The target was the C-terminal domain protein of competence/damage-inducible protein CinA, from Spirochaetales.

Target sequence: MAKAEILVERLKAAGKFLAAAESCTAGMAADMIARVPGASAVFWGSFVTYTLDAKMKMLGVSRECLQKHGAVSRETACAMAQGALEKSGADFAFSVTGLAGPDGDGSPNPVGLVWIGLARQGIEARAACFHFTGDRNEVRQRAAETAIEELLKYIESTLEKTQQ

Starting minibinder: MRTYENITLEEAKEYISEGDYVAYALWQDEDTGNYIIDLYDEDGELKLRVILSVEEDEAEKIFLELIKFLMQ

Structure prediction before any mutation:
Amino acid sequence: MAKAEILVERLKAAGKFLAAAESCTAGMAADMIARVPGASAVFWGSFVTYTLDAKMKMLGVSRECLQKHGAVSRETACAMAQGALEKSGADFAFSVTGLAGPDGDGSPNPVGLVWIGLARQGIEARAACFHFTGDRNEVRQRAAETAIEELLKYIESTLEKTQQ
Amino acid sequence: MRTYENITLEEAKEYISEGDYVAYALWQDEDTGNYIIDLYDEDGELKLRVILSVEEDEAEKIFLELIKFLMQ
Repeated sequence: MAKAEILVERLKAAGKFLAAAESCTAGMAADMIARVPGASAVFWGSFVTYTLDAKMKMLGVSRECLQKHGAVSRETACAMAQGALEKSGADFAFSVTGLAGPDGDGSPNPVGLVWIGLARQGIEARAACFHFTGDRNEVRQRAAETAIEELLKYIESTLEKTQQ
Repeated sequence: MRTYENITLEEAKEYISEGDYVAYALWQDEDTGNYIIDLYDEDGELKLRVILSVEEDEAEKIFLELIKFLMQ
């Protein structure tokens, strides 16, 4: 993807690493990054935390957070991104957690709703909420692409402030 | 792209119903503190922006209501 190529170039220029935490995308975002030649210079890896237990064990997402907010929430997306950042030691992290469908998870969240978390060292993690139309795999594809784009925007904003 | 500020939920529904969108985003502008709803077309182009000067919980409620409206 053109956005993944730009992401890799920007991180290479800055000498920075990224890590990912994926749920519904199940490694698709990592694959988009890894396809870029030179990605190993900037891509630490991805935690594919498909289940609640995986989110707790791999990323340290608290049981309380998952019980109170559910797996598809601002709070869980932030915790996943923060966990990926901390466990990897990367400079930046993103997370993706959402409902790709075709069925919901019993919550009020509509199918196609995806939270994307963003984290960097020393700054509180934040998240944005997206809704994507389409079938299960279209939602997964768009969520993965959007996560890369959102991280790129976050990195560019961070680097502009640092250089000014 | 069209930008709306200080509109009601019913006005937002009217404006959003006039287009075909495939992705909707809710995020917070760190500079202003406002919540932003962005709507994208099939080509990934940002077509419509709604600026919300409300609290986080209300912004999330509005976003979910707009999604539900569009899924009808």

All structures, and every gain, loss or retention of binding, were computed rather than measured.

## Mutant 1: A23→E

When A23→E was introduced into strand 2 of the starting binder, predicted binding improved greatly. Alanine had rested against target F132. Glutamate kept that contact and also reached target R142, lying along it and forming a salt bridge, which probably drove the gain. Elsewhere, binder V22 lost its packing against R142, and binder L64 met target L113. This mutant became the parent, the design on which further edits were made until another outranked it.

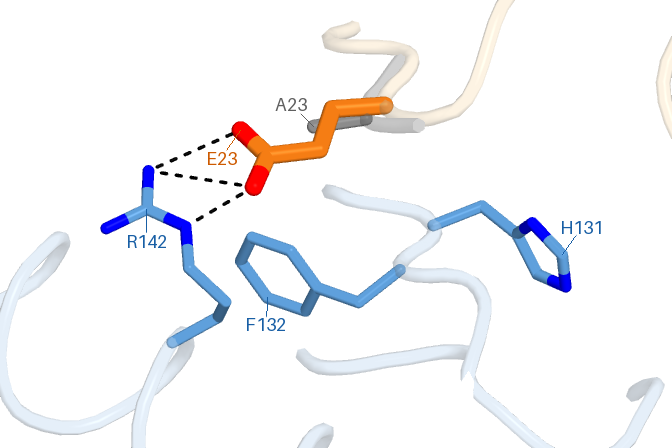
A23→E beside target H131, F132 and R142, with the old side chain gray, the new one orange and target residues blue. Here and below, any dashes link polar atoms that lie close in one sampled model; a bond that most other predictions lack is treated as absent in the text.

## Mutant 2: I67→N

I67→N, in helix 2, was a large predicted regression from the parent. Isoleucine had lain against target P110 and H131, whereas asparagine could not be placed reliably. A polar amide is plausibly a poor substitute for a hydrocarbon against those rings.

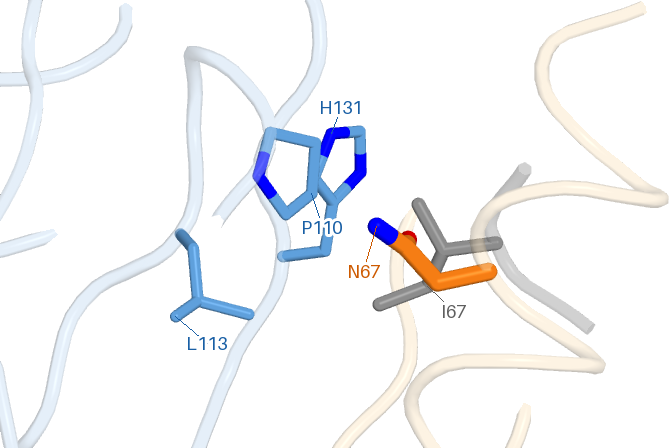
I67→N with target P110, L113 and H131.

## Mutant 3: F63→M + K68→Y

Against the target, the F63→M + K68→Y mutant was predicted to perform far worse than the parent. Both edits lay in helix 2. Methionine retained phenylalanine's contacts with target C129 and F130. Lysine had only grazed target P108, while tyrosine hydrogen-bonded to its backbone and leaned on target P110. These contacts did not explain the loss, and neither edit could be blamed alone.

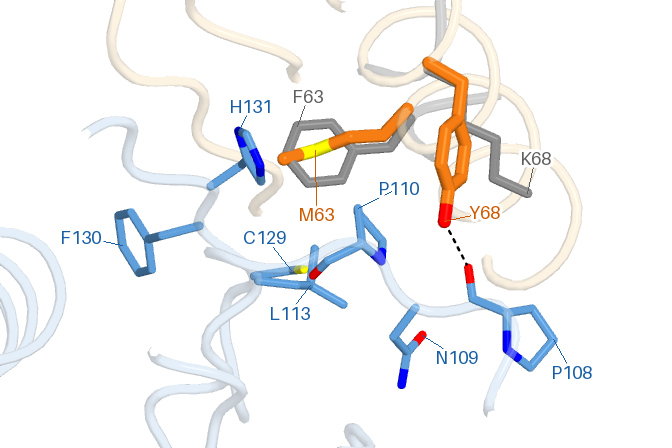
F63→M + K68→Y with target P108, P110, C129 and F130.

## Mutant 4: L26→I

Following L26→I in strand 2, the binder was expected to bind far less tightly than the parent. L26 had formed a main-chain hydrogen bond with the backbone of target C129, and the placement of isoleucine was uncertain. Branching closer to the backbone may have disturbed this strand pairing.

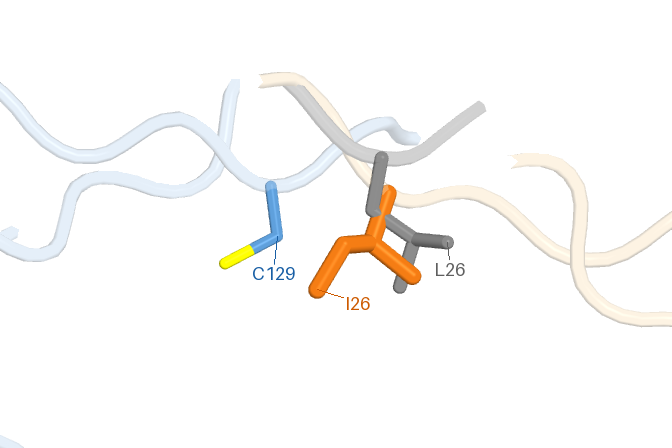
L26→I with target C129.

## Mutant 5: E60→Y

With E60→Y made in helix 2, predicted recognition of the target continued about unaltered. Glutamate had formed a salt bridge with target R74 and touched W115. Tyrosine gave up the bridge, hydrogen-bonded to target N109 and lay against L113 and W115. Binder E30, L64 and M71 lost contacts with target K161, L113 and P110, respectively, so gains and losses may have cancelled. The parent was kept.

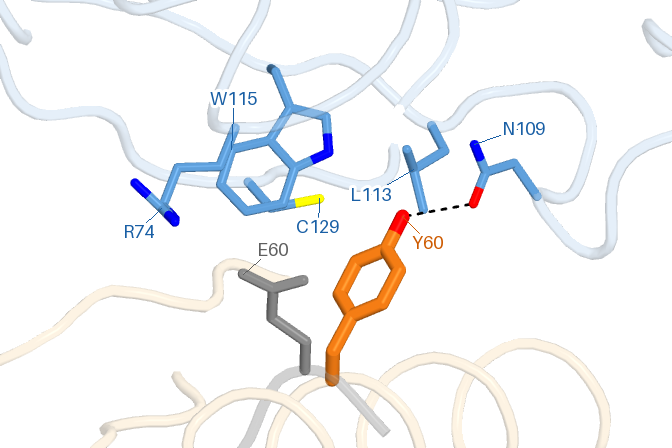
E60→Y with target R74, N109, L113 and W115.

## Mutant 6: E56→W

When E56→W was introduced into helix 2 of the parent, computed binding declined. Tryptophan stayed against target R74 and reached W115, but could not replace glutamate's salt bridge to R74. Binder E60 also lost its hold on both target residues, suggesting that the bulky ring crowded out its neighbour one helical turn away.

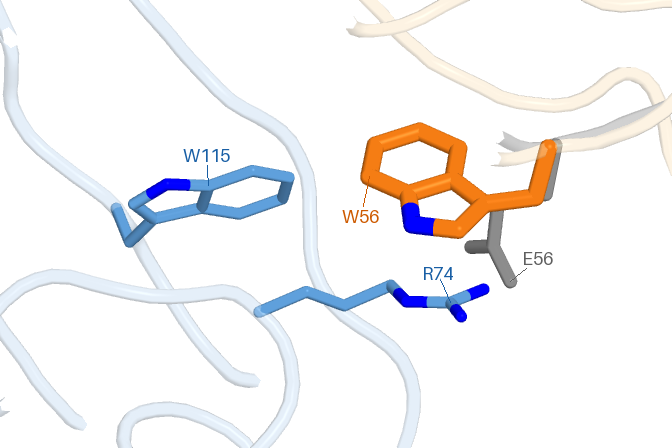
E56→W with target R74 and W115.

## Mutant 7: A25→W

A25→W, in strand 2, registered as a steep regression in predicted binding. Alanine had sat against target F130. Tryptophan touched both F130 and T146, and binder L26 gained contact with target C129. Added contacts alone did not explain the drop, but so large a ring may have strained a site suited to a methyl group.

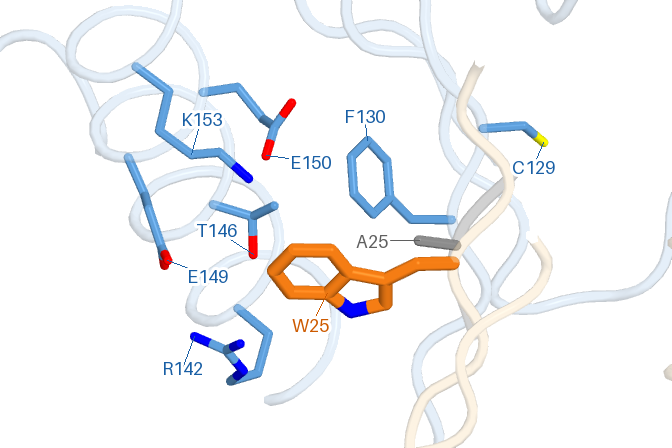
A25→W with target C129, F130, T146 and nearby residues.

## Mutant 8: E23→D + L48→P

The E23→D + L48→P mutant performed far worse than the parent in the predictions. The shorter aspartate kept the contact with target F132 and the salt bridge to R142, but no longer lay along the arginine. Binder I67 and M71 both came away from target P110. Binder position 48, in strand 4, had no lasting target contact before or after, though proline lacks a backbone NH and can disrupt a sheet. Either edit could have been responsible.

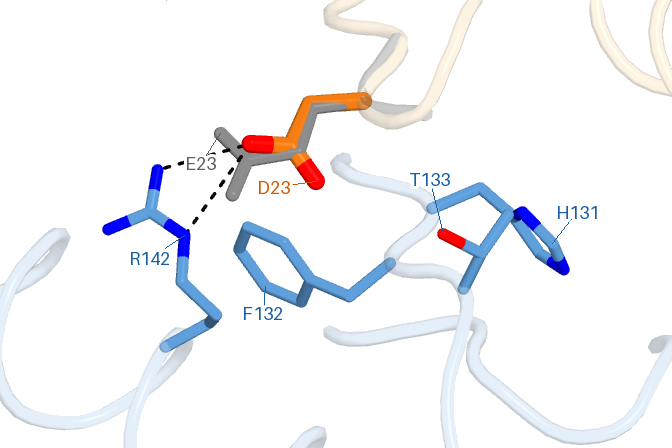
E23→D with target F132 and R142.

## Mutant 9: D41→N + M71→E

Following D41→N + M71→E, the binder was predicted to bind about as tightly as the parent, which was retained. Neither residue at loop position 41 engaged the target consistently. In helix 2, methionine's contacts with target P110 and H131 gave way to a hydrogen bond from glutamate to H131, apparently an even trade.

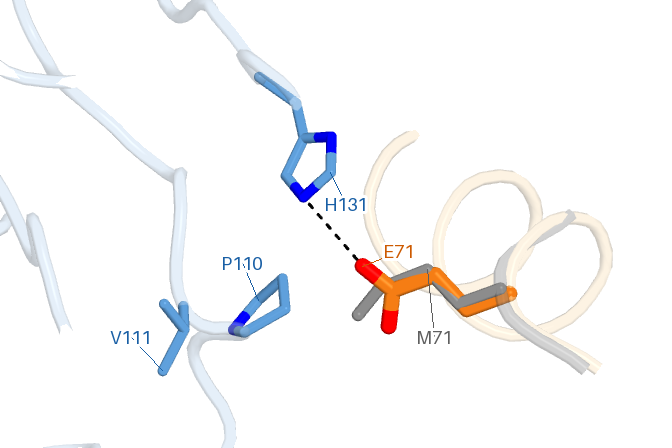
M71→E with target P110, V111 and H131.

## Mutant 10: D31→I + E60→D

Once D31→I + E60→D was made, modelled recognition stayed much the same, and the edits were not carried forward. Binder loop position 31 had no stable target contact in either form. Aspartate at 60 preserved the salt bridge to target R74 but lost contact with W115, and binder L64 left target L113. Those nonpolar contacts seemed dispensable here.

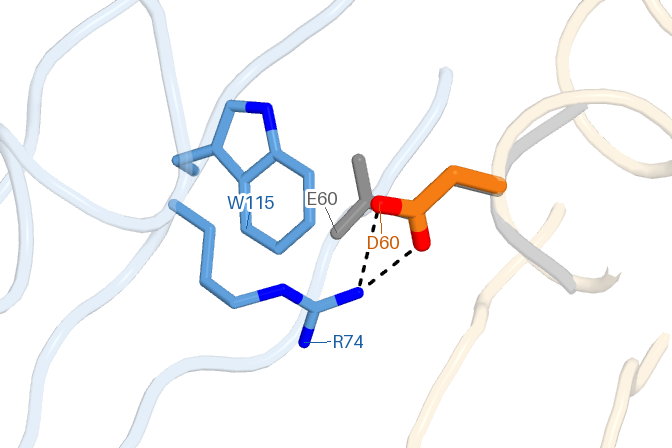
E60→D with target R74 and W115.

## Mutant 11: L26→M + L64→Y

When L26→M + L64→Y was introduced, predicted binding fell below the parent's. Methionine maintained the backbone bond from strand 2 to target C129 and added packing against C129 and W115. In helix 2, tyrosine kept leucine's contact with target L113, extended over N109 and P110, and hydrogen-bonded to N109. The richer contacts did not account for the decline, and the two edits were not tested separately.

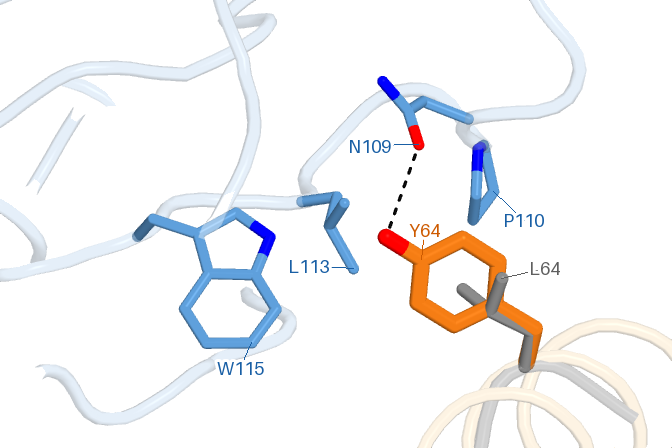
L64→Y with target N109, P110, L113 and W115.

## Mutant 12: M71→Q

M71→Q, near the end of helix 2, brought no clear predicted change, so the parent stood. Glutamine replaced methionine's packing against target P110 and H131 with a hydrogen bond to H131, while binder E30 lost its packing against target R126. As with glutamate earlier, a polar partner for the histidine appeared adequate.

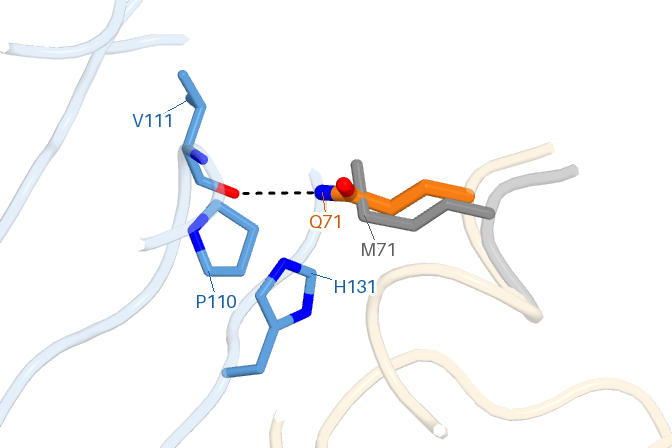
M71→Q with target P110, V111 and H131.

## Mutant 13: W27→Y

Against the target, the W27→Y mutant was computed to be on par with the parent and was not adopted. Both rings at this strand 2 position merely brushed target A128, so there was probably little to gain or lose.

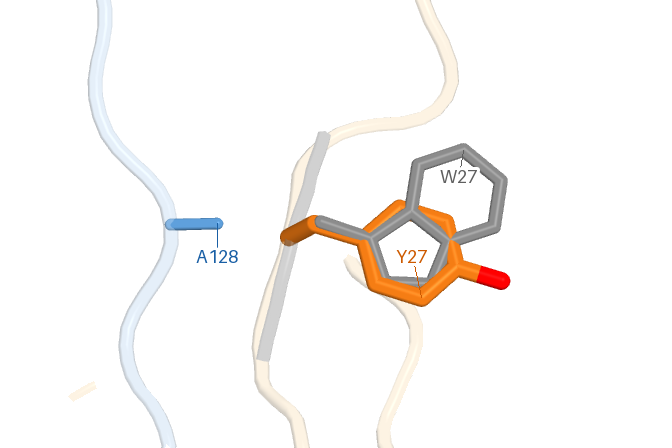
W27→Y with target A128.

## Mutant 14: F63→I

Following F63→I in helix 2, the binder was expected to hold the target far less tightly. Phenylalanine had covered target C129 and F130, but the model gave no dependable position for isoleucine. A shorter, branched side chain may have been unable to span the gap from the helix to the target strand.

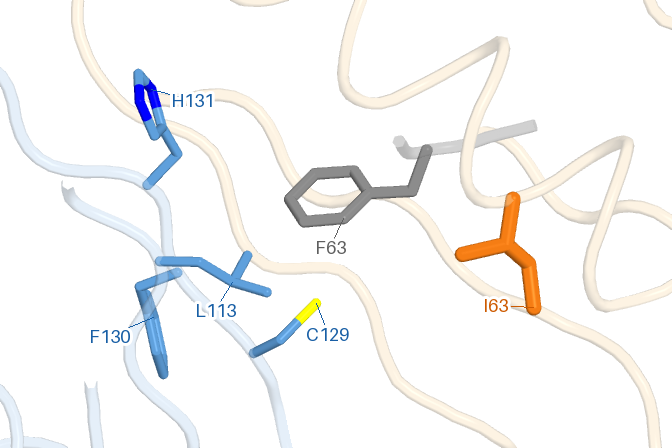
F63→I with target L113, C129, F130 and H131.

## Mutant 15: Y24→R

With Y24→R made in strand 2, predicted recognition of the target improved. Like tyrosine, arginine paired with target H131 through the backbone and rested against it. It also made a further hydrogen bond to H131. That bond, or the removal of a rigid aromatic ring, may have helped. This mutant became the parent, carrying A23→E + Y24→R.

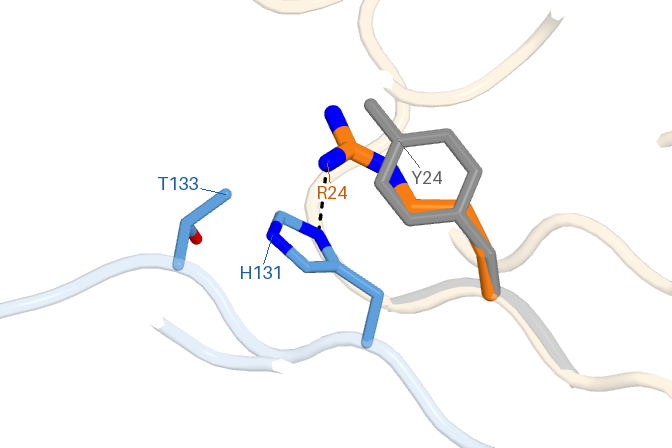
Y24→R with target H131 and T133.

## Mutant 16: E56→K

When E56→K was introduced into helix 2, computed binding held about steady, and the parent was kept. Lysine remained against target R74 without the salt bridge, and binder E30 lost its bridge to target K161. Tolerance of a reversed charge suggested that the pairing at 56 mattered little, and that tryptophan's earlier penalty came from its bulk.

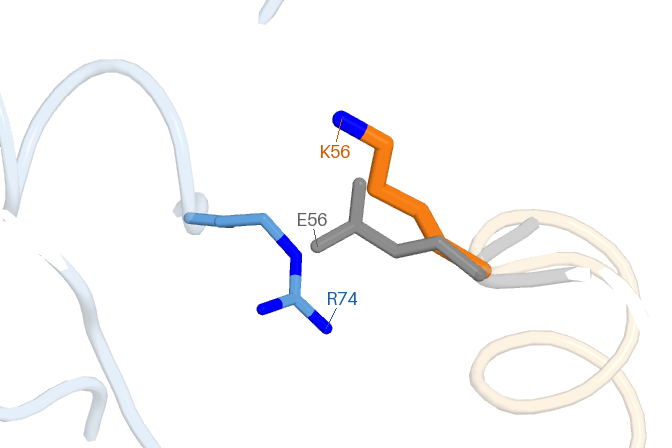
E56→K with target R74.

## Mutant 17: R24→L + E56→A

R24→L + E56→A was a predicted improvement on the parent. Leucine kept only the backbone bond to target H131, while alanine gave up the salt bridge and scarcely reached target R74. Binder F63 gained contact with target L113. Smaller side chains may have let the binder settle more closely, but neither edit could be credited alone. Arginine's extra hydrogen bond was evidently not essential. Both edits passed into the new parent.

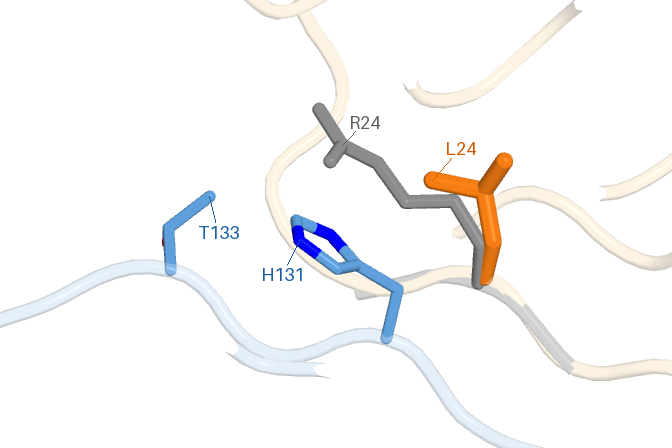
R24→L with target H131 and T133.

## Mutant 18: F63→I

Made on the new parent, the F63→I mutant was predicted to perform worse. Phenylalanine had reached from helix 2 to target L113, C129 and F130, whereas isoleucine held no persistent contact with the target. Losses on two different parents supported the inference that this patch needed the ring's reach and breadth.

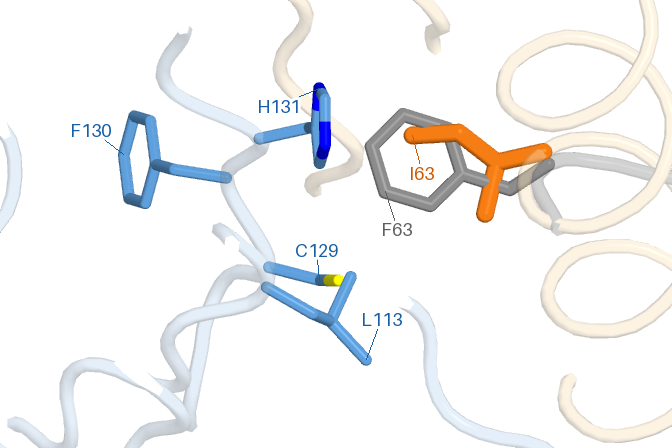
F63→I beside target L113, C129 and F130.

## Mutant 19: E23→Q + L24→Y

Following E23→Q + L24→Y in strand 2, the binder was predicted to bind far less tightly than the parent. Glutamine still touched target F132, but offered R142 only a hydrogen bond in place of a salt bridge and close packing. Tyrosine kept the backbone bond to target H131 and lay against that residue again. The lost charge was a plausible cause, but tyrosine had already ranked below arginine at 24, so both edits may have contributed.

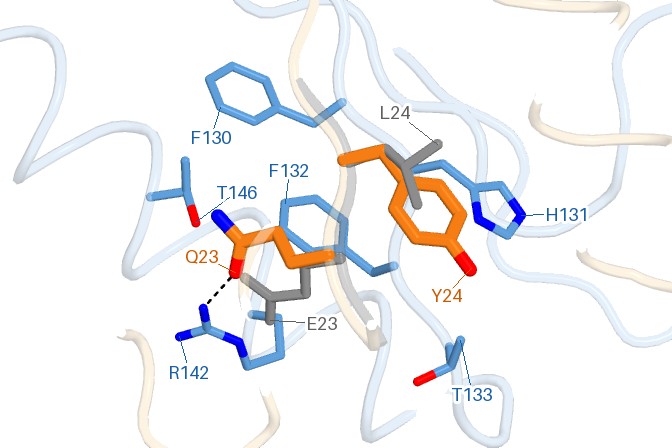
E23→Q + L24→Y with target H131, F132 and R142.

## The final design and what the predictions favored

The best design overall was mutant 17, carrying A23→E + Y24→L + E56→A relative to the start. It ranked far above the start in predicted binding, and its interface was modelled with confidence.

Final sequence: MRTYENITLEEAKEYISEGDYVELALWQDEDTGNYIIDLYDEDGELKLRVILSVEADEAEKIFLELIKFLMQ

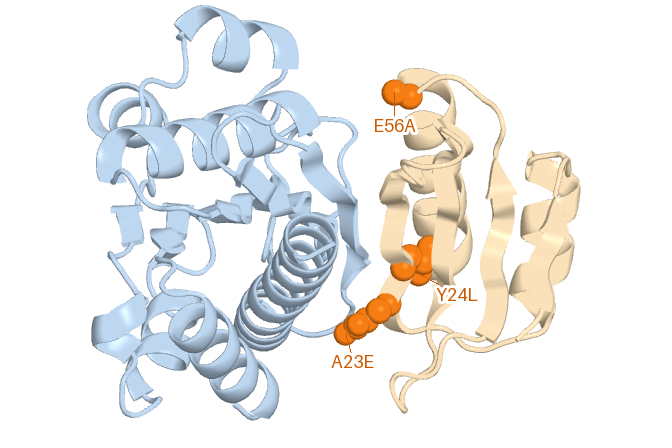
The whole final complex, with the target pale blue, the binder pale orange and side chains that differ from the start as orange spheres.

The predictions favored a binder whose strand 2 paired with the target backbone, joining binder positions 22, 24 and 26 to target T133, H131 and C129. Along that strand they preferred glutamate at 23, with the charge and length to engage target R142, a small alanine at 25 against target F130, and leucine at 26. At 24, arginine outranked tyrosine, and leucine did better still when combined with alanine at 56.

In helix 2, they favored phenylalanine at 63 over target L113, C129 and F130, and a nonpolar isoleucine at 67 against target P110 and H131. Binder positions 27, 60 and 71 tolerated the replacements tried, and 56 did not need a negative charge.

The predictions argued against tryptophan at binder 25 or 56, isoleucine at 26 or 63, and asparagine at 67. Shortening or neutralizing E23, placing proline in strand 4, and putting tyrosine at 64 or 68 were also suspect, though each was tried only alongside another edit. Extra contacts alone were no guide to better predicted binding.